The target is a coiled coil domain-containing protein from Betaproteobacteria.

Target sequence: MSKHDDYTQAMKRQLDDLNEKMNALDAKAAEAKAEARDAYKAEVAKMRHQYKLAQTQFDKLKAAGEESWDKTVAEMDKIRDAFVHSFSYFKSQI

Starting nanobody, numbered sequentially along the chain: QVQLVESGGGSAQPGGSLRLSCAVSGSISDILSVGWFRQAPGKQRELVARIYTLSDSTNYADSVKGRFTISRDNGWNTVYLQSNSLKPEDSAVYYCNVQYWDSEDVDLYDYWGQGTQVTVSS

Backbone model:
Amino acid sequence: MSKHDDYTQAMKRQLDDLNEKMNALDAKAAEAKAEARDAYKAEVAKMRHQYKLAQTQFDKLKAAGEESWDKTVAEMDKIRDAFVHSFSYFKSQI
Amino acid sequence: QVQLVESGGGSAQPGGSLRLSCAVSGSISDILSVGWFRQAPGKQRELVARIYTLSDSTNYADSVKGRFTISRDNGWNTVYLQSNSLKPEDSAVYYCNVQYWDSEDVDLYDYWGQGTQVTVSS
């Protein structure tokens, strides 16, 4: 029980931190010159899509029973990794 | 700072085994995962196996499933790759990798060892 709660709390914190930073970068991208603005919108849209996938998997994690926990966590780790890599890429572009 | 030292590489015959070790220094609370990658001459570096510190979940490349096992000691001081049923295709430099989460920057950093050679005779 506490291992599941510890993982869930840590993952929630990571996703909340990423969402907060994503919103700040989105605001900075809106101030970009017109020629770069469309490219930044596309990258923000990709990050928001990956964040939505992560939220969906996180909801499954919260609802997971003991038998499905290991599979659900393994998928959560992969989805979080994909989101973080996309975030790091966009951050490096601006 | 994270420092990684690989060991256990060497030569093997087809069907043989090698056990690779990665000594990891650093705070476990900041490490998301420890993994093994490999790179053969002229090929791209590829994931072999990864273990996540918070969950103990593992991920394997299809090419090594059932033959390779990633594990760790209780303190996460050492992460192992038990490589069984070795094939000539497994010949490569094997690298230990740590994914480090920086909560202040909200970013993921990769740390790499210097690599250890595995050679399986053909």

All structures here are computed, and every statement about binding rests on a prediction of the interface, not on a measurement.

## Design 1: Ser57Asp

Ser57Asp, in the binder's CDR2, was classified as affinity-reducing in the prediction. Ser57 had rested against target Ala74 and hydrogen-bonded to target Asp77. With aspartate, the complex could not be modelled confidently. Replacing a hydroxyl donor with a carboxylate probably turned that hydrogen bond into a repulsion. The starting nanobody remained the parent.

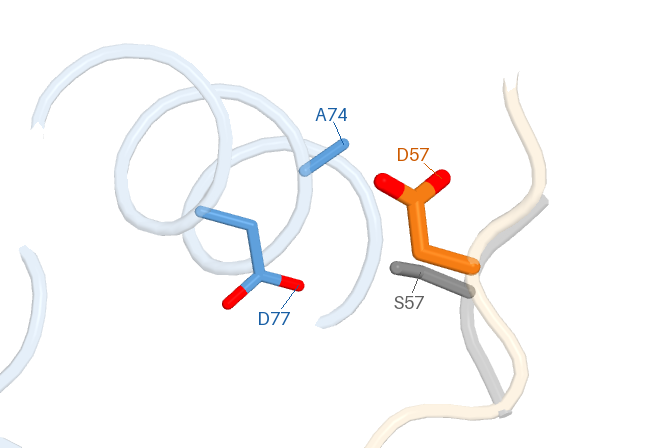
Ser57Asp near target Ala74 and Asp77, with the old side chain in gray, the new one in orange and target residues in blue. Each close-up shows one of several predicted models, with close polar atoms joined by dashes; a bond that most other predictions lack is treated as absent in the text.

## Design 2: Leu32Lys

When Leu32Lys was introduced into CDR1, the predicted verdict for binding was impairment. The leucine had only grazed target Gln14 and Arg80, and the lysine variant gave no reliable binding geometry. A positive charge beside Arg80 may have been unfavorable, although no new contacts were available to check this. The substitution was dropped.

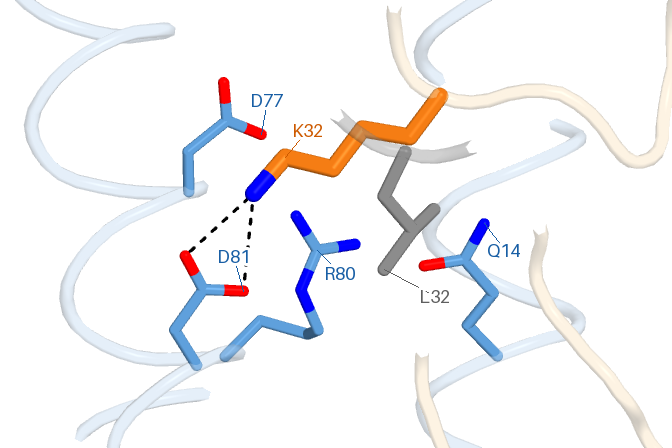
Leu32Lys with target Gln14, Asp77, Arg80 and Asp81.

## Design 3: Trp101Phe

Bearing Trp101Phe in CDR3, the binder was predicted to bind less strongly. The tryptophan had lain against target Leu18 and Val84, hydrophobic residues far apart in sequence. Phenylalanine left the binder's placement uncertain, possibly because its smaller ring could not cover that patch as the indole did. Trp101 stayed.

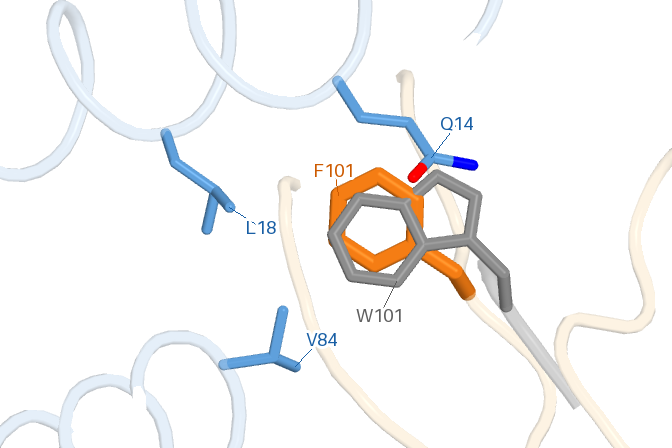
Trp101Phe with target Gln14, Leu18 and Val84.

## Design 4: Leu54Gln

The CDR2 substitution Leu54Gln was classified as strongly affinity-enhancing in the prediction. Both leucine and glutamine packed against target Tyr7, so the contacts did not explain the gain. Glutamine can lay its methylenes along an aromatic ring while leaving its amide in water, which might suit a partly exposed site. This design became the parent.

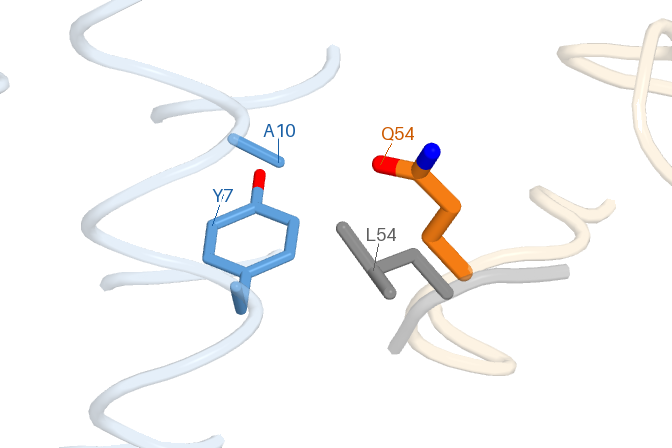
Leu54Gln with target Tyr7 and Ala10.

## Design 5: Asp110Glu

With Asp110Glu added in CDR3, the computed verdict was improvement. Either side chain made only marginal contact with target His85. The substitution kept the negative charge and extended its reach by a methylene, but no new interaction accounted for the result. It was carried forward, making the parent Leu54Gln+Asp110Glu.

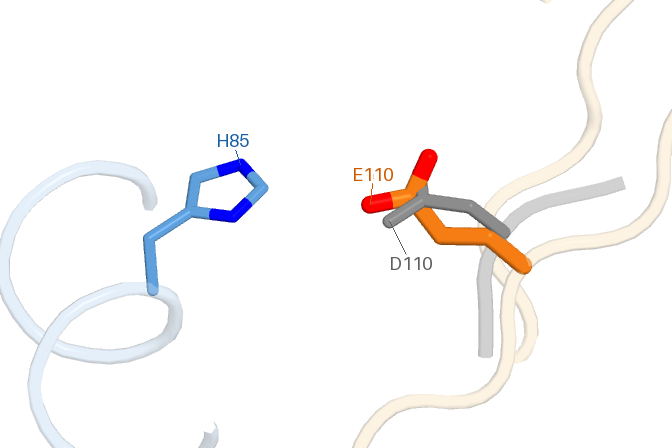
Asp110Glu beside target His85.

## Design 6: Trp101Phe

Bearing Trp101Phe on this newer parent, the binder was predicted to bind much less strongly. Here the tryptophan had packed against target Gln14, Leu18 and Val84; phenylalanine kept Gln14 and Leu18 but no longer reached Val84. Binder Val106 also lost its contact with Leu18, and binder Asp107 its hydrogen bond to target Ser88. The indole therefore appeared both to span the patch and to support the neighboring loop residues, and it was retained.

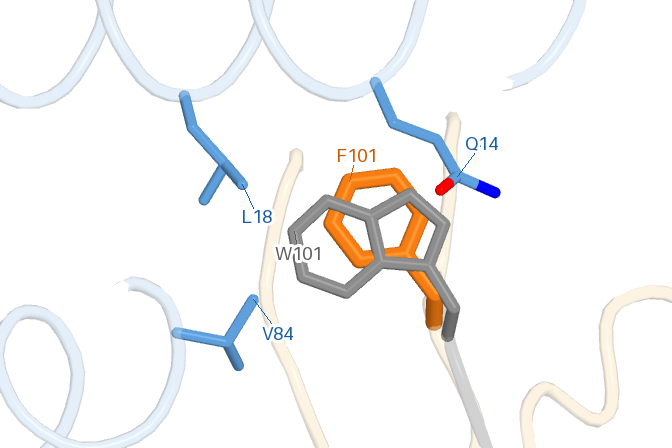
Trp101Phe alongside target Gln14, Leu18 and Val84.

## Design 7: Gln54Ile

Gln54Ile was classified as strongly affinity-reducing in the prediction. Glutamine had packed against target Tyr7, whereas isoleucine yielded no trustworthy model of the complex. Both aliphatic residues tried here had now fared far worse than glutamine, suggesting that the site favored a flexible side chain with a polar end. Gln54 was kept.

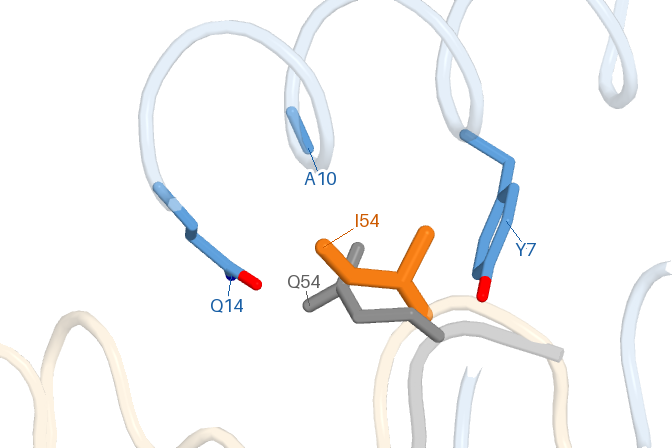
Gln54Ile with target Tyr7, Ala10 and Gln14.

## Design 8: Leu32Trp

Once Leu32Trp was introduced, the predicted verdict was severe impairment. In this parent, Leu32 packed against target Arg80. Tryptophan preserved that contact and also reached target Met11, so the contacts alone did not explain the loss. The large ring may have been difficult to accommodate, and touching more of the target was no guarantee of a better design. The parent was unchanged.

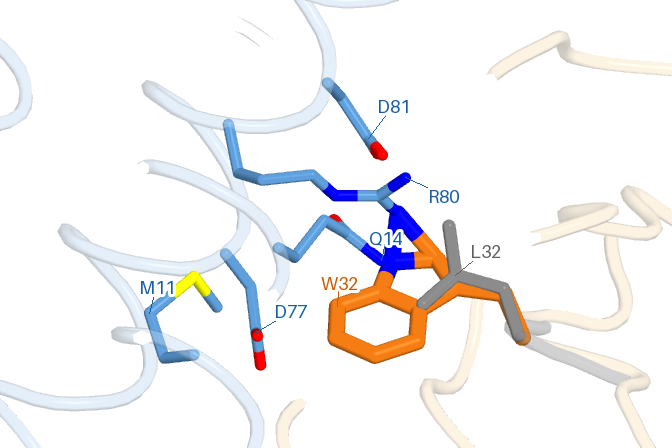
Leu32Trp with target Met11, Gln14, Asp77, Arg80 and Asp81.

## Design 9: Gln99Glu

Bearing Gln99Glu in CDR3, the binder was predicted to bind more strongly. Glutamate preserved the glutamine's hydrogen bond to target His85, while bringing a negative charge close to target Asp81. A carboxylate may be a better partner for histidine than an amide is, enough to outweigh that repulsion, though this remained an inference. The parent became Leu54Gln+Gln99Glu+Asp110Glu.

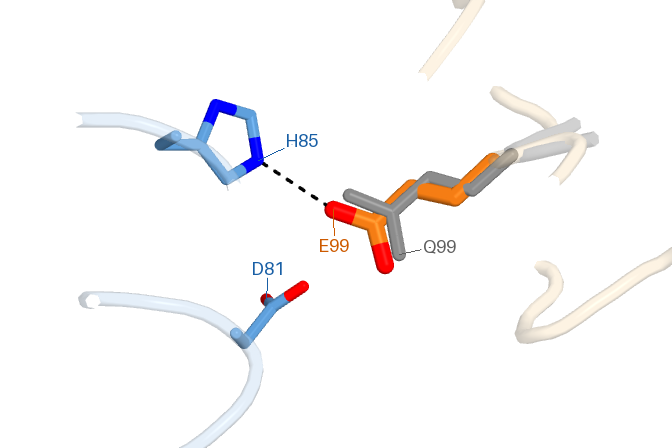
Gln99Glu with target Asp81 and His85.

## Design 10: Ser57Asn

The prediction classified Ser57Asn as strongly affinity-reducing. Asparagine still touched target Ala74 but lost the serine's hydrogen bond to target Asp77. Since this neutral replacement fared poorly, as aspartate had, charge could not be the whole explanation at this position. The short hydroxyl of serine seemed to have the right geometry for Asp77, and Ser57 stayed.

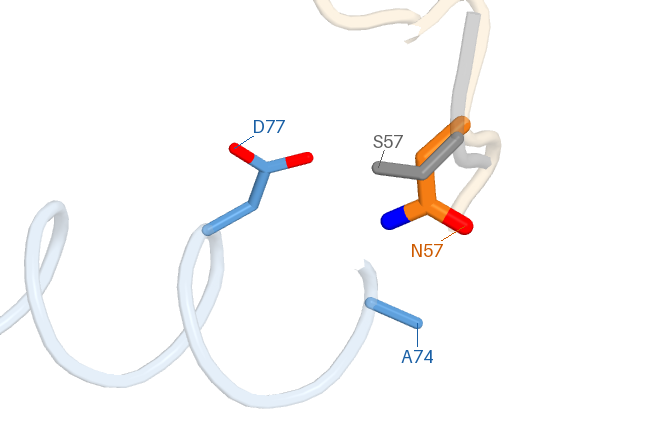
Ser57Asn with target Ala74 and Asp77.

## Design 11: Asp107Glu

When Asp107Glu was introduced into CDR3, the computed verdict was essentially no change. Aspartate had packed against target Lys91, formed a salt bridge with it and hydrogen-bonded to target Ser88. Glutamate maintained the Lys91 interactions but gave up Ser88. That hydrogen bond thus looked dispensable, at least while the charge pair remained. The parent kept Asp107.

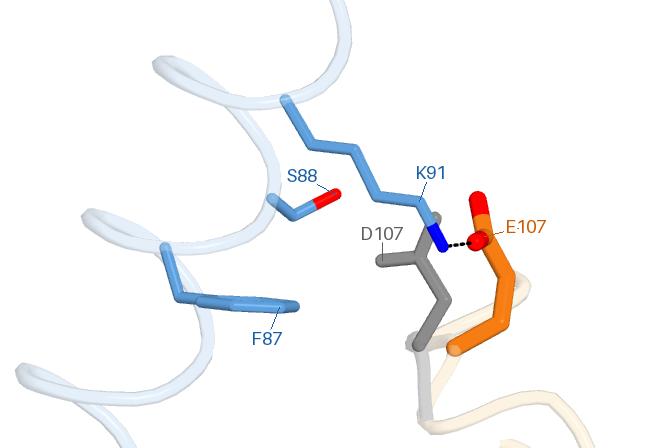
Asp107Glu with target Phe87, Ser88 and Lys91.

## Design 12: Leu32Phe

Bearing Leu32Phe, the binder was expected to bind far less strongly. Leucine had rested on target Arg80, and with phenylalanine no confident arrangement of the complex emerged. Together with the lysine and tryptophan results, this suggested that the site suited a compact aliphatic residue better than a long charged chain or a ring. Leu32 was retained.

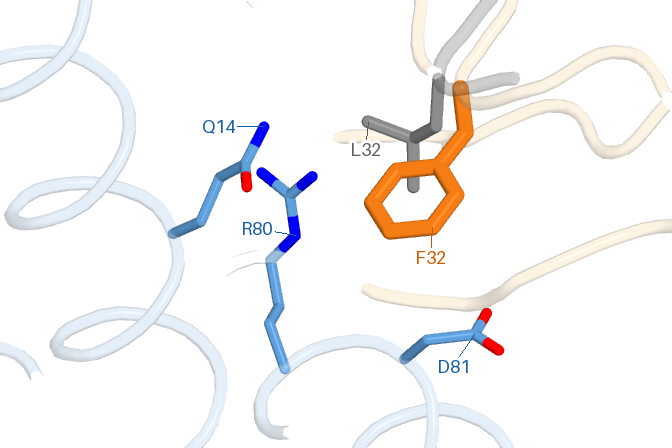
Leu32Phe with target Gln14, Arg80 and Asp81.

## Design 13: Asn59Asp

Asn59Asp, in CDR2, was classified as affinity-neutral in the prediction. Both residues packed against target Lys78. Although a carboxylate near a lysine could in principle form a salt bridge, none appeared in the model, which may be why the added charge brought no benefit. The substitution was not carried forward.

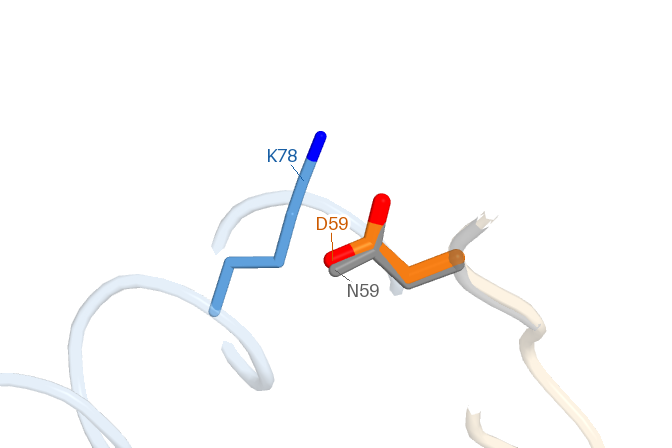
Asn59Asp beside target Lys78.

## Design 14: Glu110Leu

With Glu110Leu introduced, the predicted verdict was impairment. Leucine packed against target His85, which glutamate had only brushed, and contacts shifted elsewhere. Binder Trp101 gained target Phe87 but lost Gln14. Binder Val106 gained a backbone hydrogen bond to target Lys91 but lost its packing on Asp17, while binder Leu32 came away from target Arg80. The local gain may have been outweighed by this wider rearrangement. Glu110 stayed.

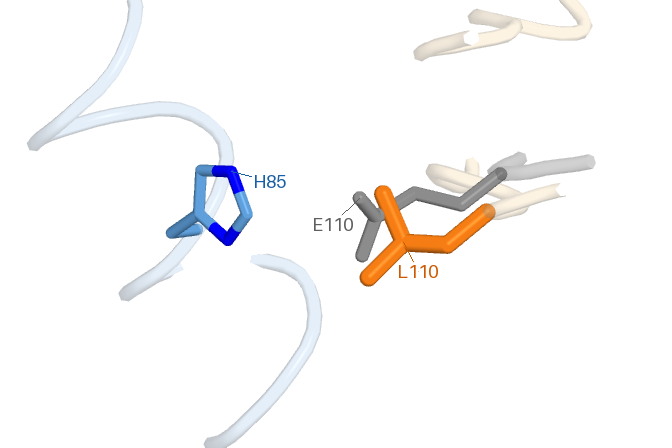
Glu110Leu beside target His85.

## Design 15: Glu110Tyr

Bearing Glu110Tyr, the binder was predicted to bind less strongly. Tyrosine replaced the glutamate's glancing contact with a hydrogen bond to target His85, but binder Leu108 stopped packing against that histidine. Like leucine, tyrosine engaged His85 more directly while disturbing other contacts. Glutamate's advantage may have lain in its charge and length together, since aspartate had also ranked below it. The parent was unchanged.

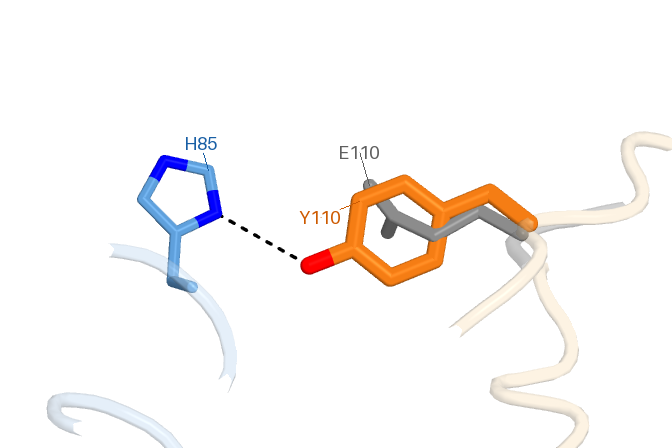
Glu110Tyr beside target His85.

## Design 16: Ser103Gln

The CDR3 substitution Ser103Gln was classified as affinity-neutral in the prediction. Serine had just reached target Asp17, and glutamine instead lightly touched target Arg13. Exchanging one marginal contact for another fitted a position on the rim of the interface, where polar side chains probably remain largely solvated. The parent kept serine.

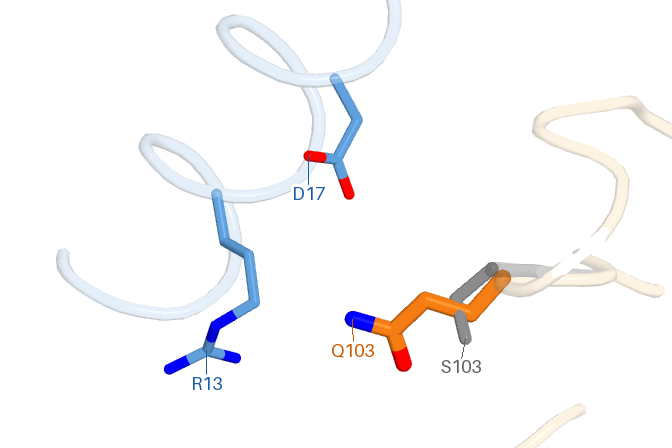
Ser103Gln with target Arg13 and Asp17.

## Design 17: Leu108Ile

When Leu108Ile was introduced into CDR3, the computed verdict was impairment. Leucine had packed against target Val84 and His85, whereas isoleucine reached only Val84. Binder Asp107 also lost its packing on target Lys91. Because the two residues are isomers, shape was the likely cause: isoleucine branches nearer the backbone and may have nudged the loop. Leu108 was retained.

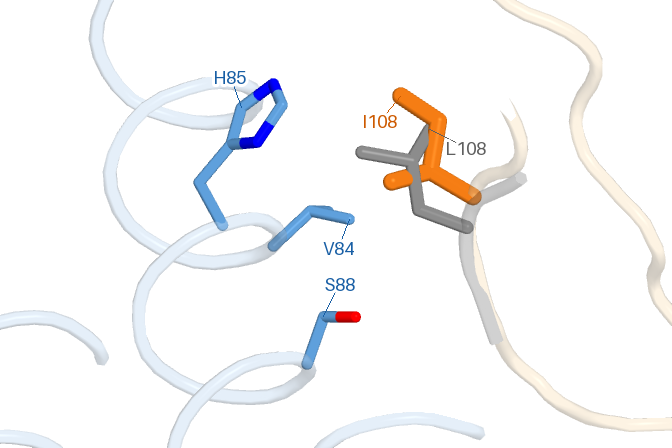
Leu108Ile with target Val84, His85 and Ser88.

## Design 18: Asp105Glu

Bearing Asp105Glu in CDR3, the binder was predicted to bind with about unchanged strength. Before and after, this residue hydrogen-bonded to target Lys91 through the backbone. Such an interaction should depend little on side-chain length, consistent with the outcome. The substitution was not adopted.

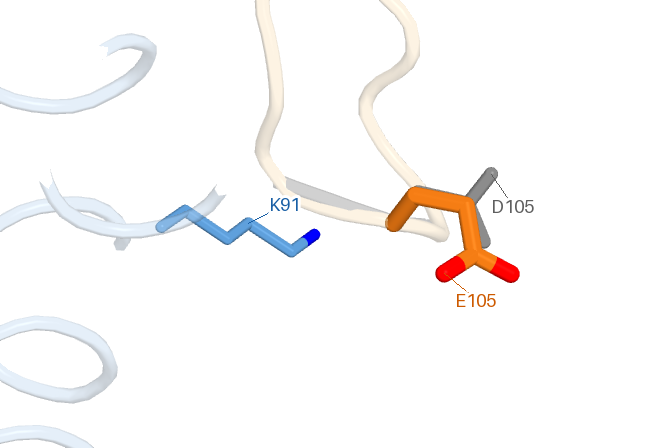
Asp105Glu beside target Lys91.

## Design 19: Arg50Leu

Arg50Leu, in CDR2, was classified as strongly affinity-reducing in the prediction. Arginine had made only slight contact with target Asp81, yet the leucine variant could not be placed on the target with confidence. So small a contact did not explain the loss. Arginine may have offset the negative charge around Asp81 or supported the binder's own loops. The parent kept Arg50.

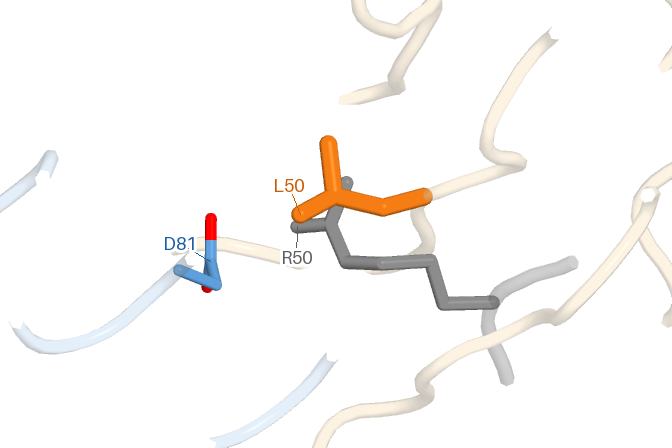
Arg50Leu beside target Asp81.

## The best design

The best design overall was design 9, Leu54Gln+Gln99Glu+Asp110Glu. It was predicted to bind far more strongly than the starting nanobody, with a confidently modelled interface, and Leu54Gln supplied the largest step.

Final sequence: QVQLVESGGGSAQPGGSLRLSCAVSGSISDILSVGWFRQAPGKQRELVARIYTQSDSTNYADSVKGRFTISRDNGWNTVYLQSNSLKPEDSAVYYCNVEYWDSEDVDLYEYWGQGTQVTVSS

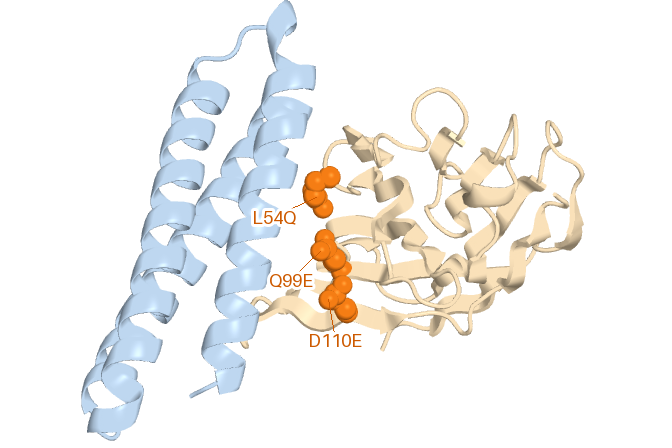
The whole final complex, with the target in pale blue, the binder in pale orange and the side chains that differ from the start as orange spheres.

## What the predictions favor for this target

The modelled site was helical, drawing on target residues from Tyr7 to Lys21 and from Val73 to Lys91. Around its hydrophobic patch, the predictions favored a broad indole at binder position 101, spanning target Gln14, Leu18 and Val84, and leucine at 108, against Val84 and His85. Binder Val106 added packing on target Asp17, Leu18, Lys21 and Phe87, but was never varied. Against target Arg80, leucine at binder position 32 outperformed every replacement tried.

Target Asp77 and Asp81 were met by hydroxyl-bearing residues of CDR2. Binder Ser55 and Ser57 hydrogen-bonded to Asp77, and Tyr52 to Asp81, although only Ser57 was tested. The predictions also favored keeping binder Arg50 near Asp81, and placing glutamine at 54 against target Tyr7.

Near target His85, glutamate was preferred at binder positions 99 and 110. Either acidic residue served at 107, opposite target Lys91, while positions 59, 103 and 105 tolerated the polar exchanges tried.

The predictions argued against a smaller ring at binder position 101, lysine or aromatics at 32, aspartate or asparagine at 57, leucine at 50, aliphatic residues at 54, isoleucine at 108, and leucine or tyrosine at 110. Extra contacts were a poor guide in themselves: the favored substitutions adjusted polarity, charge or length while keeping their existing target partners.